# Fitting a helical minibinder to a DUF302 protein

The starting design is an 81-residue helical minibinder set against a DUF302 domain-containing protein from Terriglobia. All structures and binding effects described here are computed, and none has been measured.

Target sequence: MLQTRSIHRLDQIEIGLRRAAALHGGSVLSASRMAAEAFTFTLCLSDLYAPLLASDTRFAAFLPCRIAACAHGNAVNLETISPREFCRILHRPELESLTAPLEEALRAIMDEAAQPTVRTAAVEAEHRATEDQVNMRAAVPQRIDCHGTKIEELAGVGTHDAQGG

Starting binder: SEEKRRIIRRFVRILRRAIRILRRRGEDPSVAERALRHVERQGERHVDSGVSAEEFDRNMAALMFMAYEEHPEIFEAVMRE

The predicted pose of the binder on its target:
């Protein structure tokens, strides 16, 4: 298991995951609530998946990779199955070296998502007035669970409710 | 996808307007410029991917949010237009 822990709220972690995936050339394919305090995110990292699928198509049983975000008290745990464990399950330990780029990317994405920008905290401390509250709501989804409730005016303007595959 | 291209054009327009305002005020546009580059890369890489338009929109919003965090009043003003 790859694991990291965050003191930040689930909505901040979702934003961080989407941003970190994008900064690594990928994207979030889906976000789903699995239980009251448990959410899962699937990632599109096709360039990192391709070498695994070329070596053994049974890797499709584990891809796309999923990151669980589970709230426990004042913290959120981010967890995913290490890609090296896919090799153990498939009885192909000789393929573990092929998983290293994917494992490195997943670890980086999770660590980045667990540590949202320091500047957000500094900006909030300097701009605790009413204006900061308005600006936060305009750019970030208001009280949103992880089931893809729309990002406020920004995300909803000019978009539609298309369903992905 | 036409929907994803429309989403990209909207975020690019917001980011470009915000960058112009930042430069006019003498403020540092570098975070907004970085966000714009990544939005453009997402269009190149994922407009035809299996990502739904709804998830794609949320992914773009998360990218823009890094710049919003630096300059919330400017982005609020741009988005009202």
């Amino acid at each position: 298991m790859l694991q990291t822990r965050s003191i930040h709220r689930l909505d901040q972690i979702e934003i961080g995951l989407r941003r970190a995936a994008a900064l690594h050339g990928g994207s979030v394919l889906s976000a789903s609530r699995m239980a009251a305090e448990a959410f899962t995110f699937t990632l599109c990292l096709s360039d990192l998946y391709a070498p695994l699928l070329a070596s053994d198509t049974r890797f499709a049983a584990f891809l796309p990779c999923r990151i669980a975000a589970c709230a426990h008290g004042n913290a959120v745990n981010l967890e995913t199955i290490s890609p090296r464990e896919f090799c153990r399950i498939l009885h192909r330990p000789e393929l573990e070296s092929l998983t290293a780029p994917l494992e490195e990317a997943l670890r980086a994405i999770m660590d980045e998502a667990a540590q949202p920008t320091v500047r957000t905290a500094a900006v909030e401390a300097e701009h605790r007035a009413t204006e900061d509250q308005v600006n936060m709501r305009a750019a970030v989804p208001q009280r949103i669970d992880c089931h893809g409730t729309k990002i406020e005016e920004l995300a909803g303007v000019g978009t539609h409710d298309a369903q992905g595959g | 996808s036409e929907e994803k291209r429309r989403i990209i054009r909207r975020f690019v327009r917001i980011l470009r307007r915000a960058i112009r305002i930042l430069r006019r005020r003498g403020e540092d546009p570098s975070v907004a410029e970085r966000a714009l580059r990544h939005v453009e890369r997402q269009g190149e890489r994922h407009v035809d991917s299996g990502v739904s338009a709804e998830e794609f929109d949320r992914n773009m919003a998360a990218l823009m949010f890094m710049a919003y965090e630096e300059h919330p009043e400017i982005f609020e003003a741009v988005m009202r237009e």

The binder's helix 3 lies against the target helix carrying I15, R18, R19 and A22. Binder helix 2 and the following loop meet the target's L23, its G25–G26 turn and the strand beginning at S27. Mutations always refer to the binder, and each design is compared with its parent, the best design so far.

## The rim and the middle of helix 3

Design 1. Binder H38, in helix 2, rests on target L23, and M79, in helix 4, on target A138 and A139. What do H38A and M79L do?

Prediction: Binding is expected to stay about the same, so the parent is kept. A38 only grazes L23 and L79 has no lasting contact, but the pose shifts and binder L63 reaches L23, perhaps compensating.

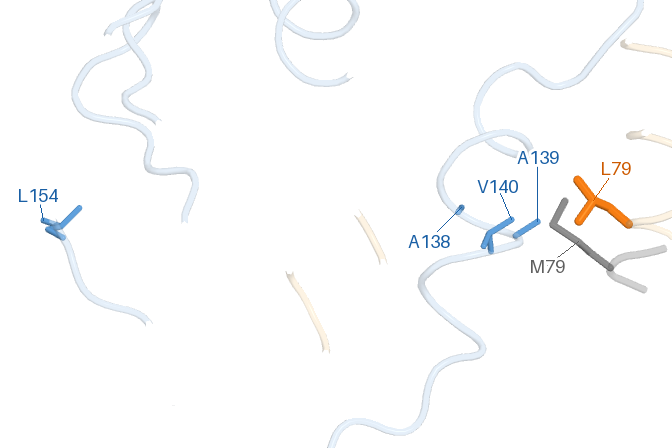
M79L near target A138 and A139, with the old side chain gray, the new one orange and target residues blue. Here and below, any dashes link polar atoms that lie close in one sampled model; the discussion ignores those that don't recur across predictions.

Design 2. In helix 3, N59 hydrogen-bonds to target R18 and the V28 backbone, and Y68 touches target M136. Binder E76 has no steady partner. How does N59L with Y68V and E76K fare?

Prediction: The combination is expected to hurt badly, and no reliable complex emerges. Leucine cannot make the asparagine's side-chain hydrogen bonds, a plausible cause, though the other mutations may contribute.

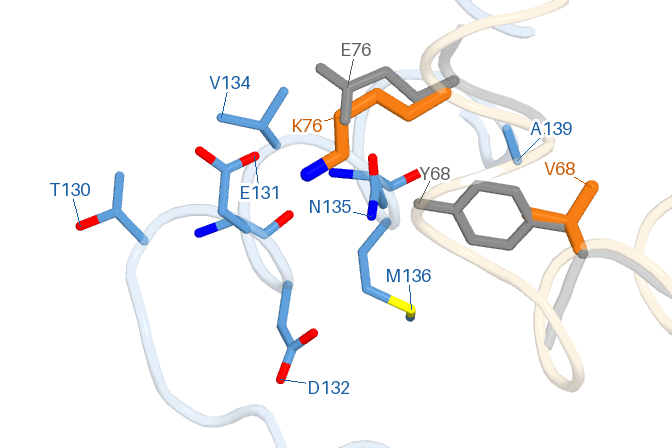
Y68V and E76K overlaid on the parent's pose, near target N135 and M136.

Design 3. F65, in helix 3, lies against target I15 and V140. What follows from F65Q?

Prediction: Computed affinity is essentially unchanged, and the parent stays. Glutamine keeps I15 but loses V140, while binder L63 picks up target L23 in a shifted pose. An aromatic ring appears dispensable here.

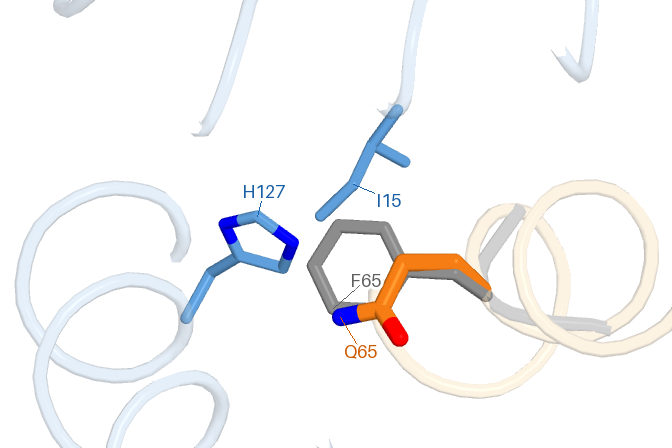
F65Q near target I15 and H127, with the parent overlaid on the new pose.

Design 4. Binder L63 contacts target A22, F65 meets I15 and V140, and Y68 meets M136. What about L63T, F65Y and Y68L together?

Prediction: This design underperforms severely in silico, with no trustworthy pose. Threonine offers less nonpolar surface than leucine and suits helices less well, but its effect cannot be separated from the others.

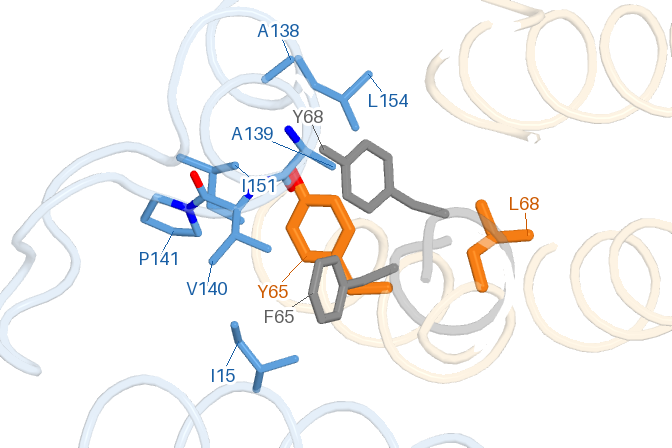
F65Y and Y68L overlaid on the parent's pose, near target I15, V140 and L154.

## Helix 3 and the target's arginines

Design 5. Binder E55 forms a salt bridge with target R18 and touches L29 and S30. R58 sits against R18, despite their like charges, and hydrogen-bonds to the target's G148 backbone. R10, in helix 1, has no regular contact. How do R10W, E55L and R58I affect binding?

Prediction: They are predicted to diminish it sharply, leaving the binder's placement uncertain. Two nonpolar side chains would give R18 no charged partner here, which may outweigh any relief from removing R58.

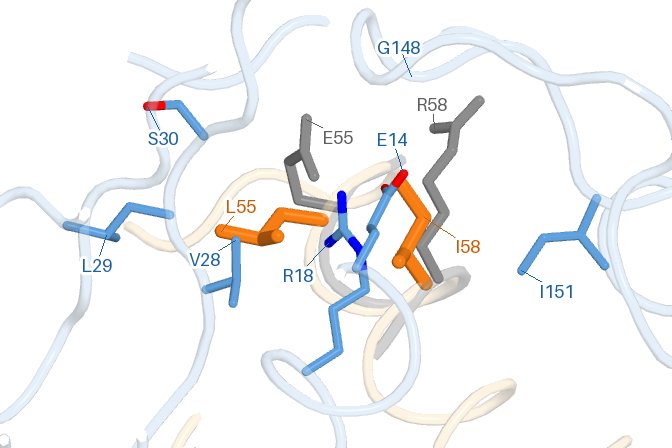
R58I and E55L overlaid on the parent's pose, near target E14, R18 and L29.

Design 6. Binder A62 nestles among target I15, R18 and R19, while E3 and D57 make no steady target contact. What comes of E3R, D57H and A62F?

Prediction: A large loss of affinity is expected, and the model finds no convincing arrangement. A phenyl ring probably overfills the space that alanine's methyl occupies, although it is not tested alone.

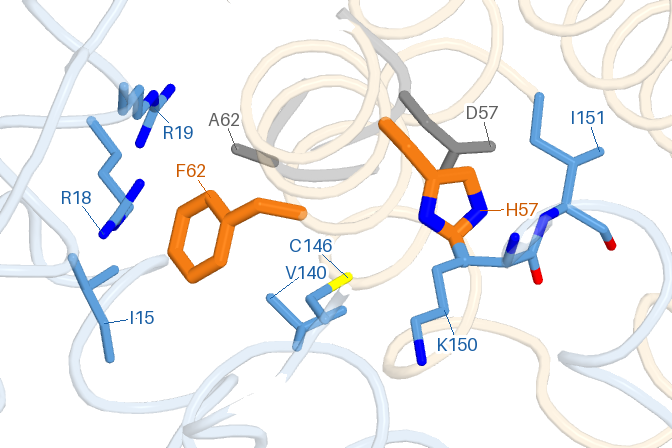
A62F and D57H near target I15, R18, R19 and K150.

Design 7. Binder R10 is unengaged, A62 meets target I15, R18 and R19, and E70 pairs with target R119. How does R10T with A62V and E70M compare?

Prediction: It is expected to reduce affinity. V62 keeps the same neighbors, M70 touches R119 without a salt bridge, and T10 brushes target A139. As the pose shifts, binder H46 gains target C44 and E55 leaves L29. The missing charge pair or valine's bulk could be responsible.

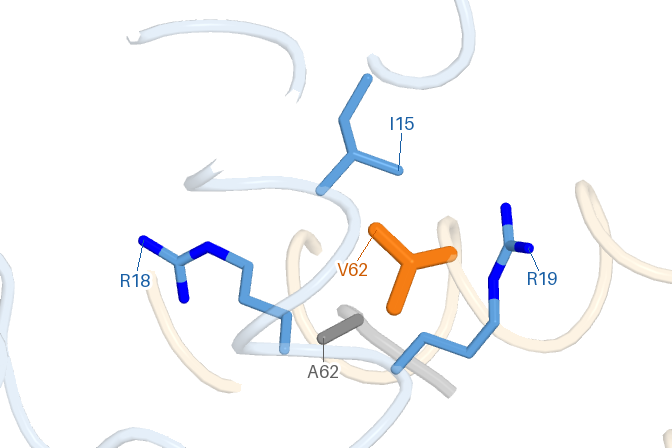
A62V among target I15, R18 and R19.

Design 8. Binder F11 and E54 have no steady target partners, while F65 contacts target I15 and V140. What is the effect of F11Q, E54Y and F65I?

Prediction: These are expected to hurt considerably. I65 moves to target V123, Y54 skims V140 and R143, and Q11 stays clear. Binder H46 trades target G25 and G26 for a hydrogen bond to S27, R58 pairs with E14, and A62 loses I15. The drift away from I15 may matter, and F11Q might also disturb the binder's own packing.

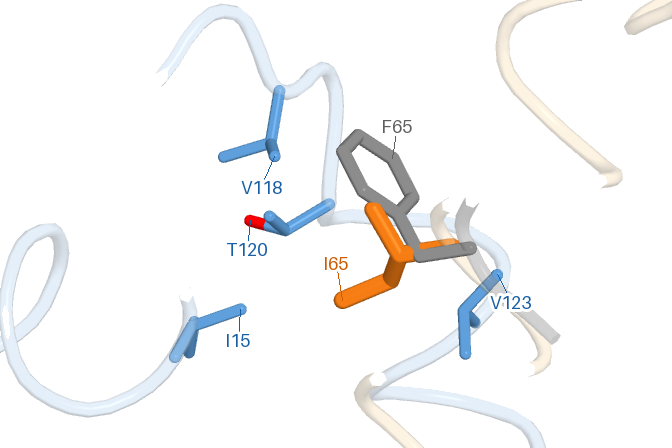
F65I near target I15 and V123, with the parent overlaid on the new pose.

Design 9. Binder R58 contacts target R18, G148 and T149, and M64 leans on target L154. What happens with R58Y and M64Q?

Prediction: The pair falls far below the parent in silico and yields no dependable pose. Tyrosine may fit poorly where a flexible, charged chain sat, or glutamine may be a poor partner for L154.

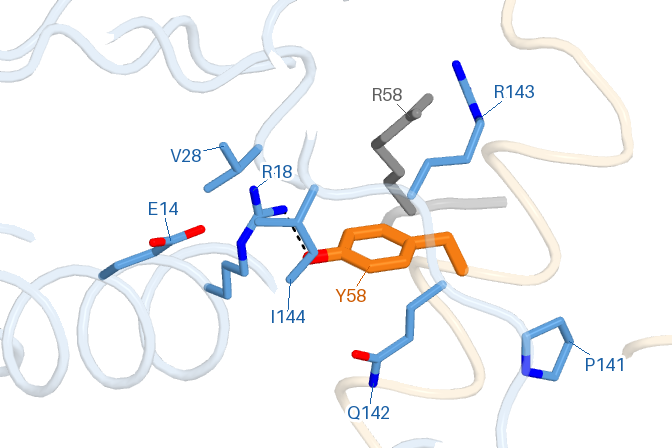
R58Y near target E14, R18 and R143.

Design 10. Binder N59 links target R18 with the V28 backbone. How does N59H fare alone?

Prediction: This single mutation is predicted to diminish binding drastically, with no credible complex. Histidine can form hydrogen bonds too, so the site probably demands the size and geometry of asparagine's amide.

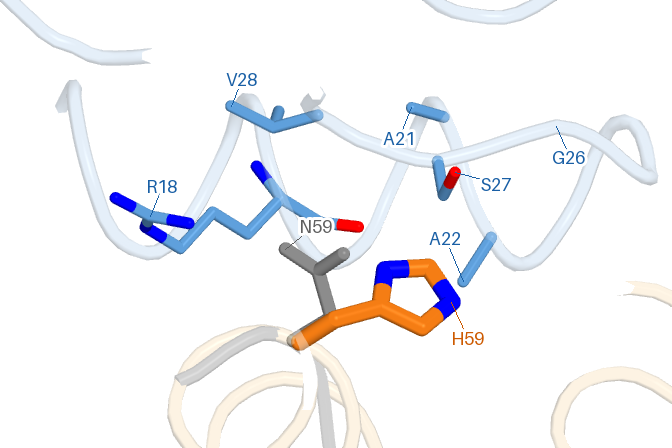
N59H overlaid on the parent's pose, near target R18, S27 and V28.

Design 11. Binder M66 lies along target R19. E69 forms a salt bridge with that arginine, touches T117 and hydrogen-bonds to T120. What do M66R and E69R do?

Prediction: Affinity is expected to drop steeply, and the pose cannot be assigned with confidence. Both mutations bring positive charge toward R19, making repulsion a likely explanation.

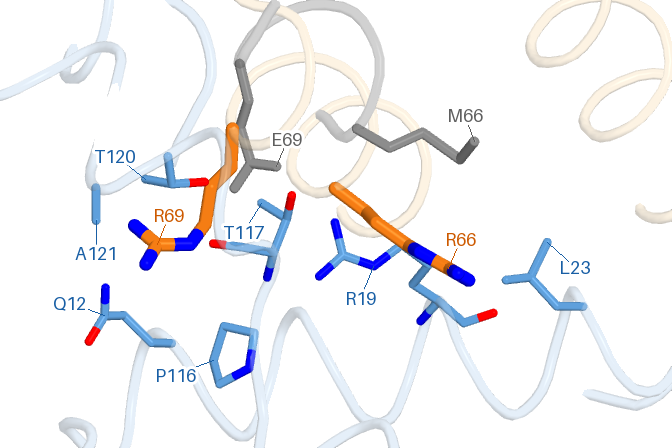
E69R and M66R overlaid on the parent's pose, near target R19, T117 and T120.

## Along the target's turn and strand

Design 12. Binder E55 pairs with target R18 and rests against L29 and S30. What does E55D change?

Prediction: It is expected to enhance affinity, and this design becomes the parent. D55 gives up L29 and S30, keeps the salt bridge and adds a hydrogen bond to R18 through its own backbone. Binder E69 also gains a hydrogen bond to target T117. The shorter acid seems to let the helix settle more favorably against R18.

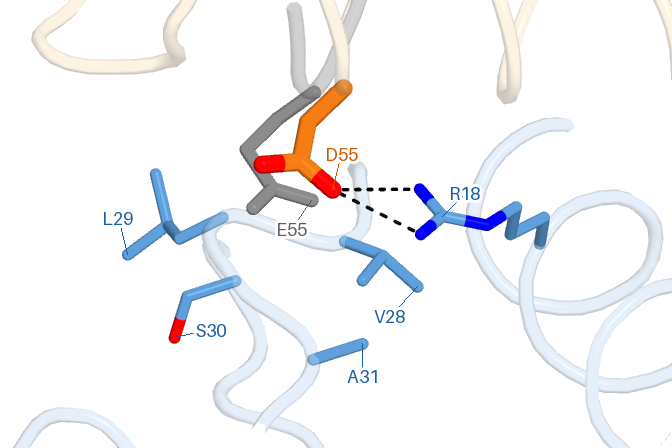
E55D beside target R18, L29 and S30.

Design 13. Binder H46, in helix 2, hydrogen-bonds to the target's G25 backbone and covers G26 and S27. F65 now touches target I15, T120 and P141. How do H46Y and F65Q perform?

Prediction: The pair outperforms the parent in silico, and both mutations carry forward. Y46 keeps the histidine's contacts and extends to target C44, while Q65 retains only I15. Binder D55 reaches target L29 and N59 bonds to S27, though E69 loses its salt bridge with R19. F65Q was neutral on the earlier parent, which points tentatively to tyrosine's larger ring as the source of the gain.

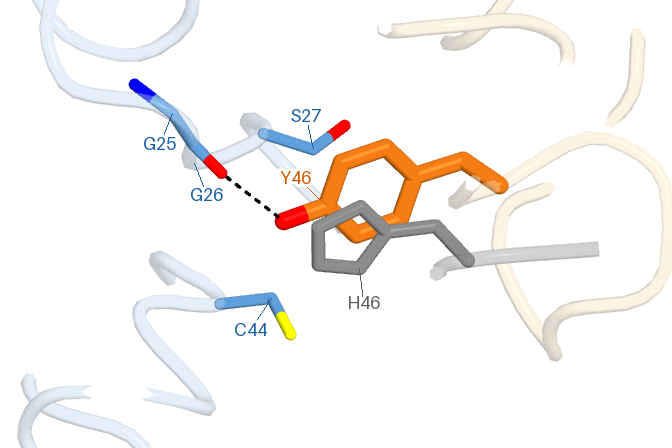
H46Y beside target G25, G26, S27 and C44.

Design 14. Binder Y46 spans target G25 to S27 and C44. V51, in the loop, touches target L29, as does D55, which also pairs with R18. What results from Y46H, V51E and D55N?

Prediction: This set is expected to hurt greatly. H46 keeps only S27, E51 hardly meets the strand, and N55 replaces the salt bridge with hydrogen bonds to R18 and the V28 and L29 backbone. Binder E69 regains R19, but R45, N59 and L63 lose target G25, S27 and L23, respectively. Losing the charge pair and the nonpolar cover on L29 could both be costly.

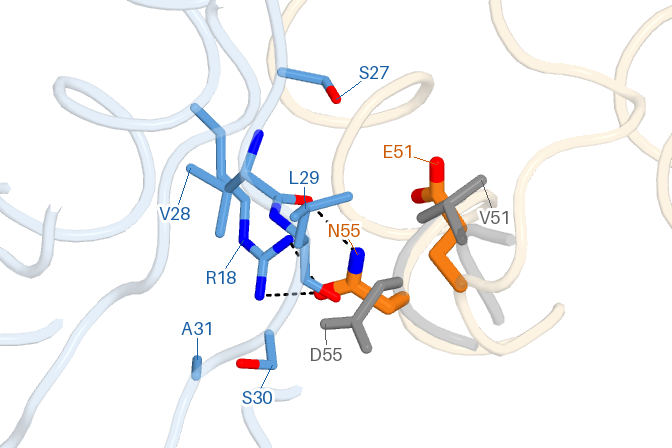
D55N and V51E near target R18, V28 and L29, with the parent overlaid on the new pose.

Design 15. Binder H38 touches target L23, V51 touches L29, and E76 has no steady partner. What about H38V, V51I and E76D?

Prediction: Together they are predicted to boost binding, making this the new parent. V38 contacts both A22 and L23, I51 stays on L29, and D76 remains unengaged. Binder Q42 gains a hydrogen bond to target S27, while D55 leaves L29. Better nonpolar packing is a reasonable explanation, though no one mutation can be credited.

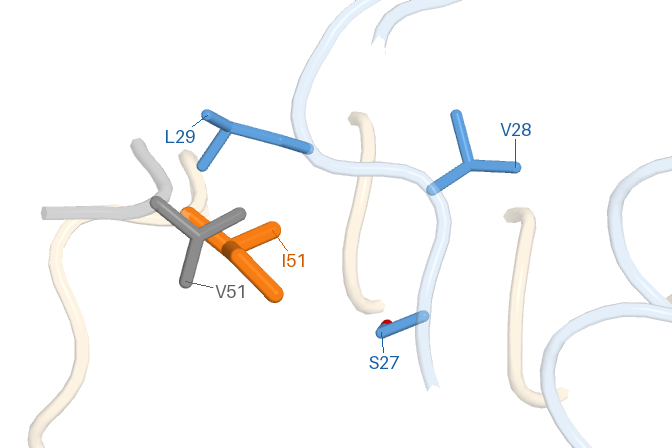
V51I beside target S27, V28 and L29.

## The center and its flanks

Design 16. Binder N59 now hydrogen-bonds to target R18, S27 and the V28 backbone, and A62 still fits among I15, R18 and R19. How do N59H and A62P fare?

Prediction: They are expected to reduce affinity severely, and no reliable pose is found. N59H alone had a similar effect on the starting design, and proline probably distorts helix 3 as well.

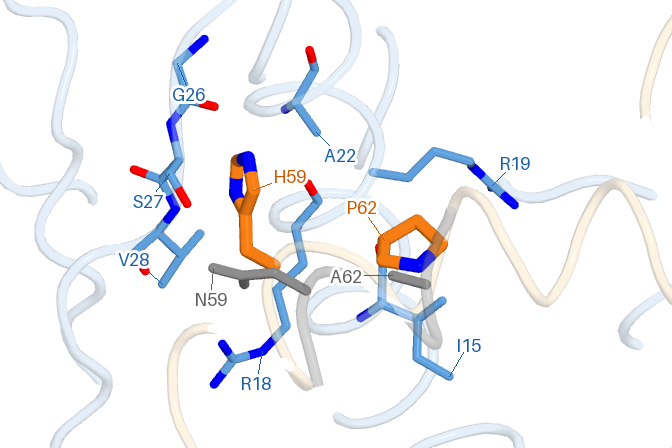
N59H and A62P overlaid on the parent's pose, near target R18, R19 and V28.

Design 17. Binder Y46 covers the target's turn, S27 and C44. A61 lightly touches target R137, and E73 has no lasting contact. What do Y46H, A61S and E73R bring?

Prediction: The design underperforms in silico. H46 retains S27 and C44 but loses G25 and G26, and neither S61 nor R73 engages the target. Hydrogen bonds from binder Q42 to S27 and from R45 to G25 also disappear. This fits the idea that tyrosine steadies helix 2 on the turn, without proving it.

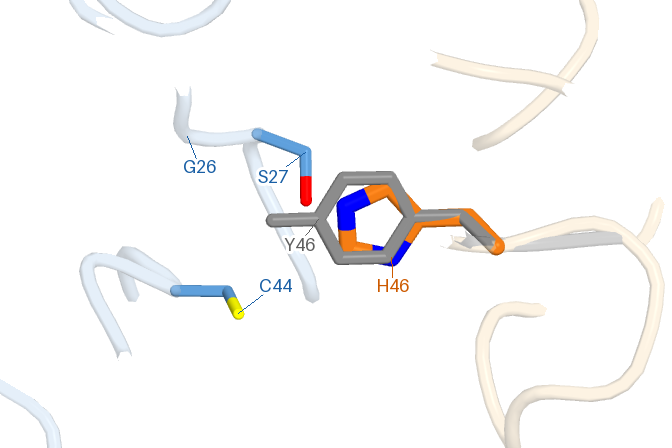
Y46H near target G26, S27 and C44, with the parent overlaid on the new pose.

Design 18. Binder H71, in the loop after helix 3, makes no steady target contact. What does H71N do?

Prediction: No appreciable change in binding is expected, and the parent is kept. The pose shifts, but N71 also stays off the target, which probably explains the tolerance.

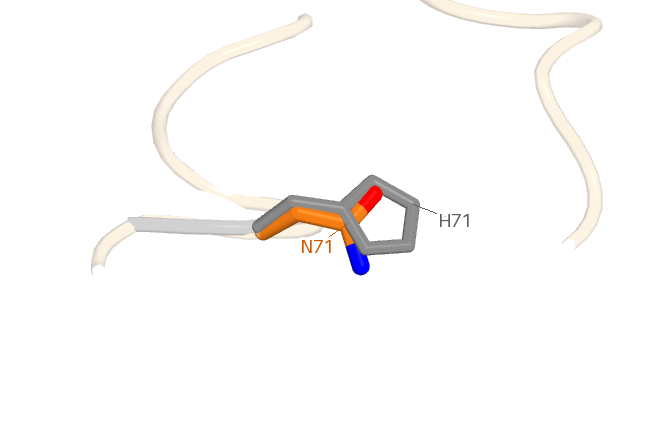
H71N with the parent overlaid on the new pose, and no target residue near enough to be drawn.

## The whole interface

The best design overall is design 15, carrying H38V, H46Y, V51I, E55D, F65Q and E76D. It far outperforms the start in silico, and its interface is modelled with confidence.

Final binder: SEEKRRIIRRFVRILRRAIRILRRRGEDPSVAERALRVVERQGERYVDSGISAEDFDRNMAALMQMAYEEHPEIFDAVMRE

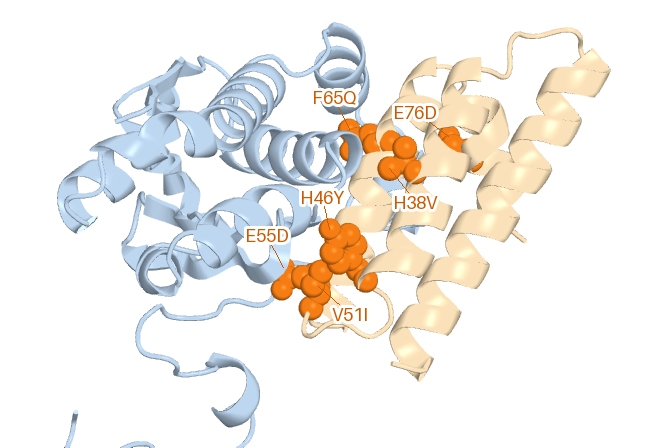
The final complex, with the target pale blue, the binder pale orange and side chains that differ from the start as orange spheres.

The predictions favor a precise polar fit around target R18: aspartate at binder position 55 for the salt bridge, and asparagine at 59 to link R18, S27 and V28. These two preferences have support from single mutations. The rest lean on combined mutations and modelled contacts.

Along binder helix 3, the predictions favor a small alanine at 62, arginine at 58 pairing with target E14, and acids at 69 and 70 facing target T117, T120 and R119. Position 65 accepts phenylalanine or glutamine against target I15. Nonpolar side chains suit binder positions 38 and 63, on target A22 and L23, and position 51, on L29. Tyrosine at 46 covers the target's turn, supported by hydrogen bonds from binder Q42 and R45.

The same predictions argue against replacing binder N59, placing bulk or proline at 62, neutralizing the acids at 55 or 70, or bringing positive charge toward target R19.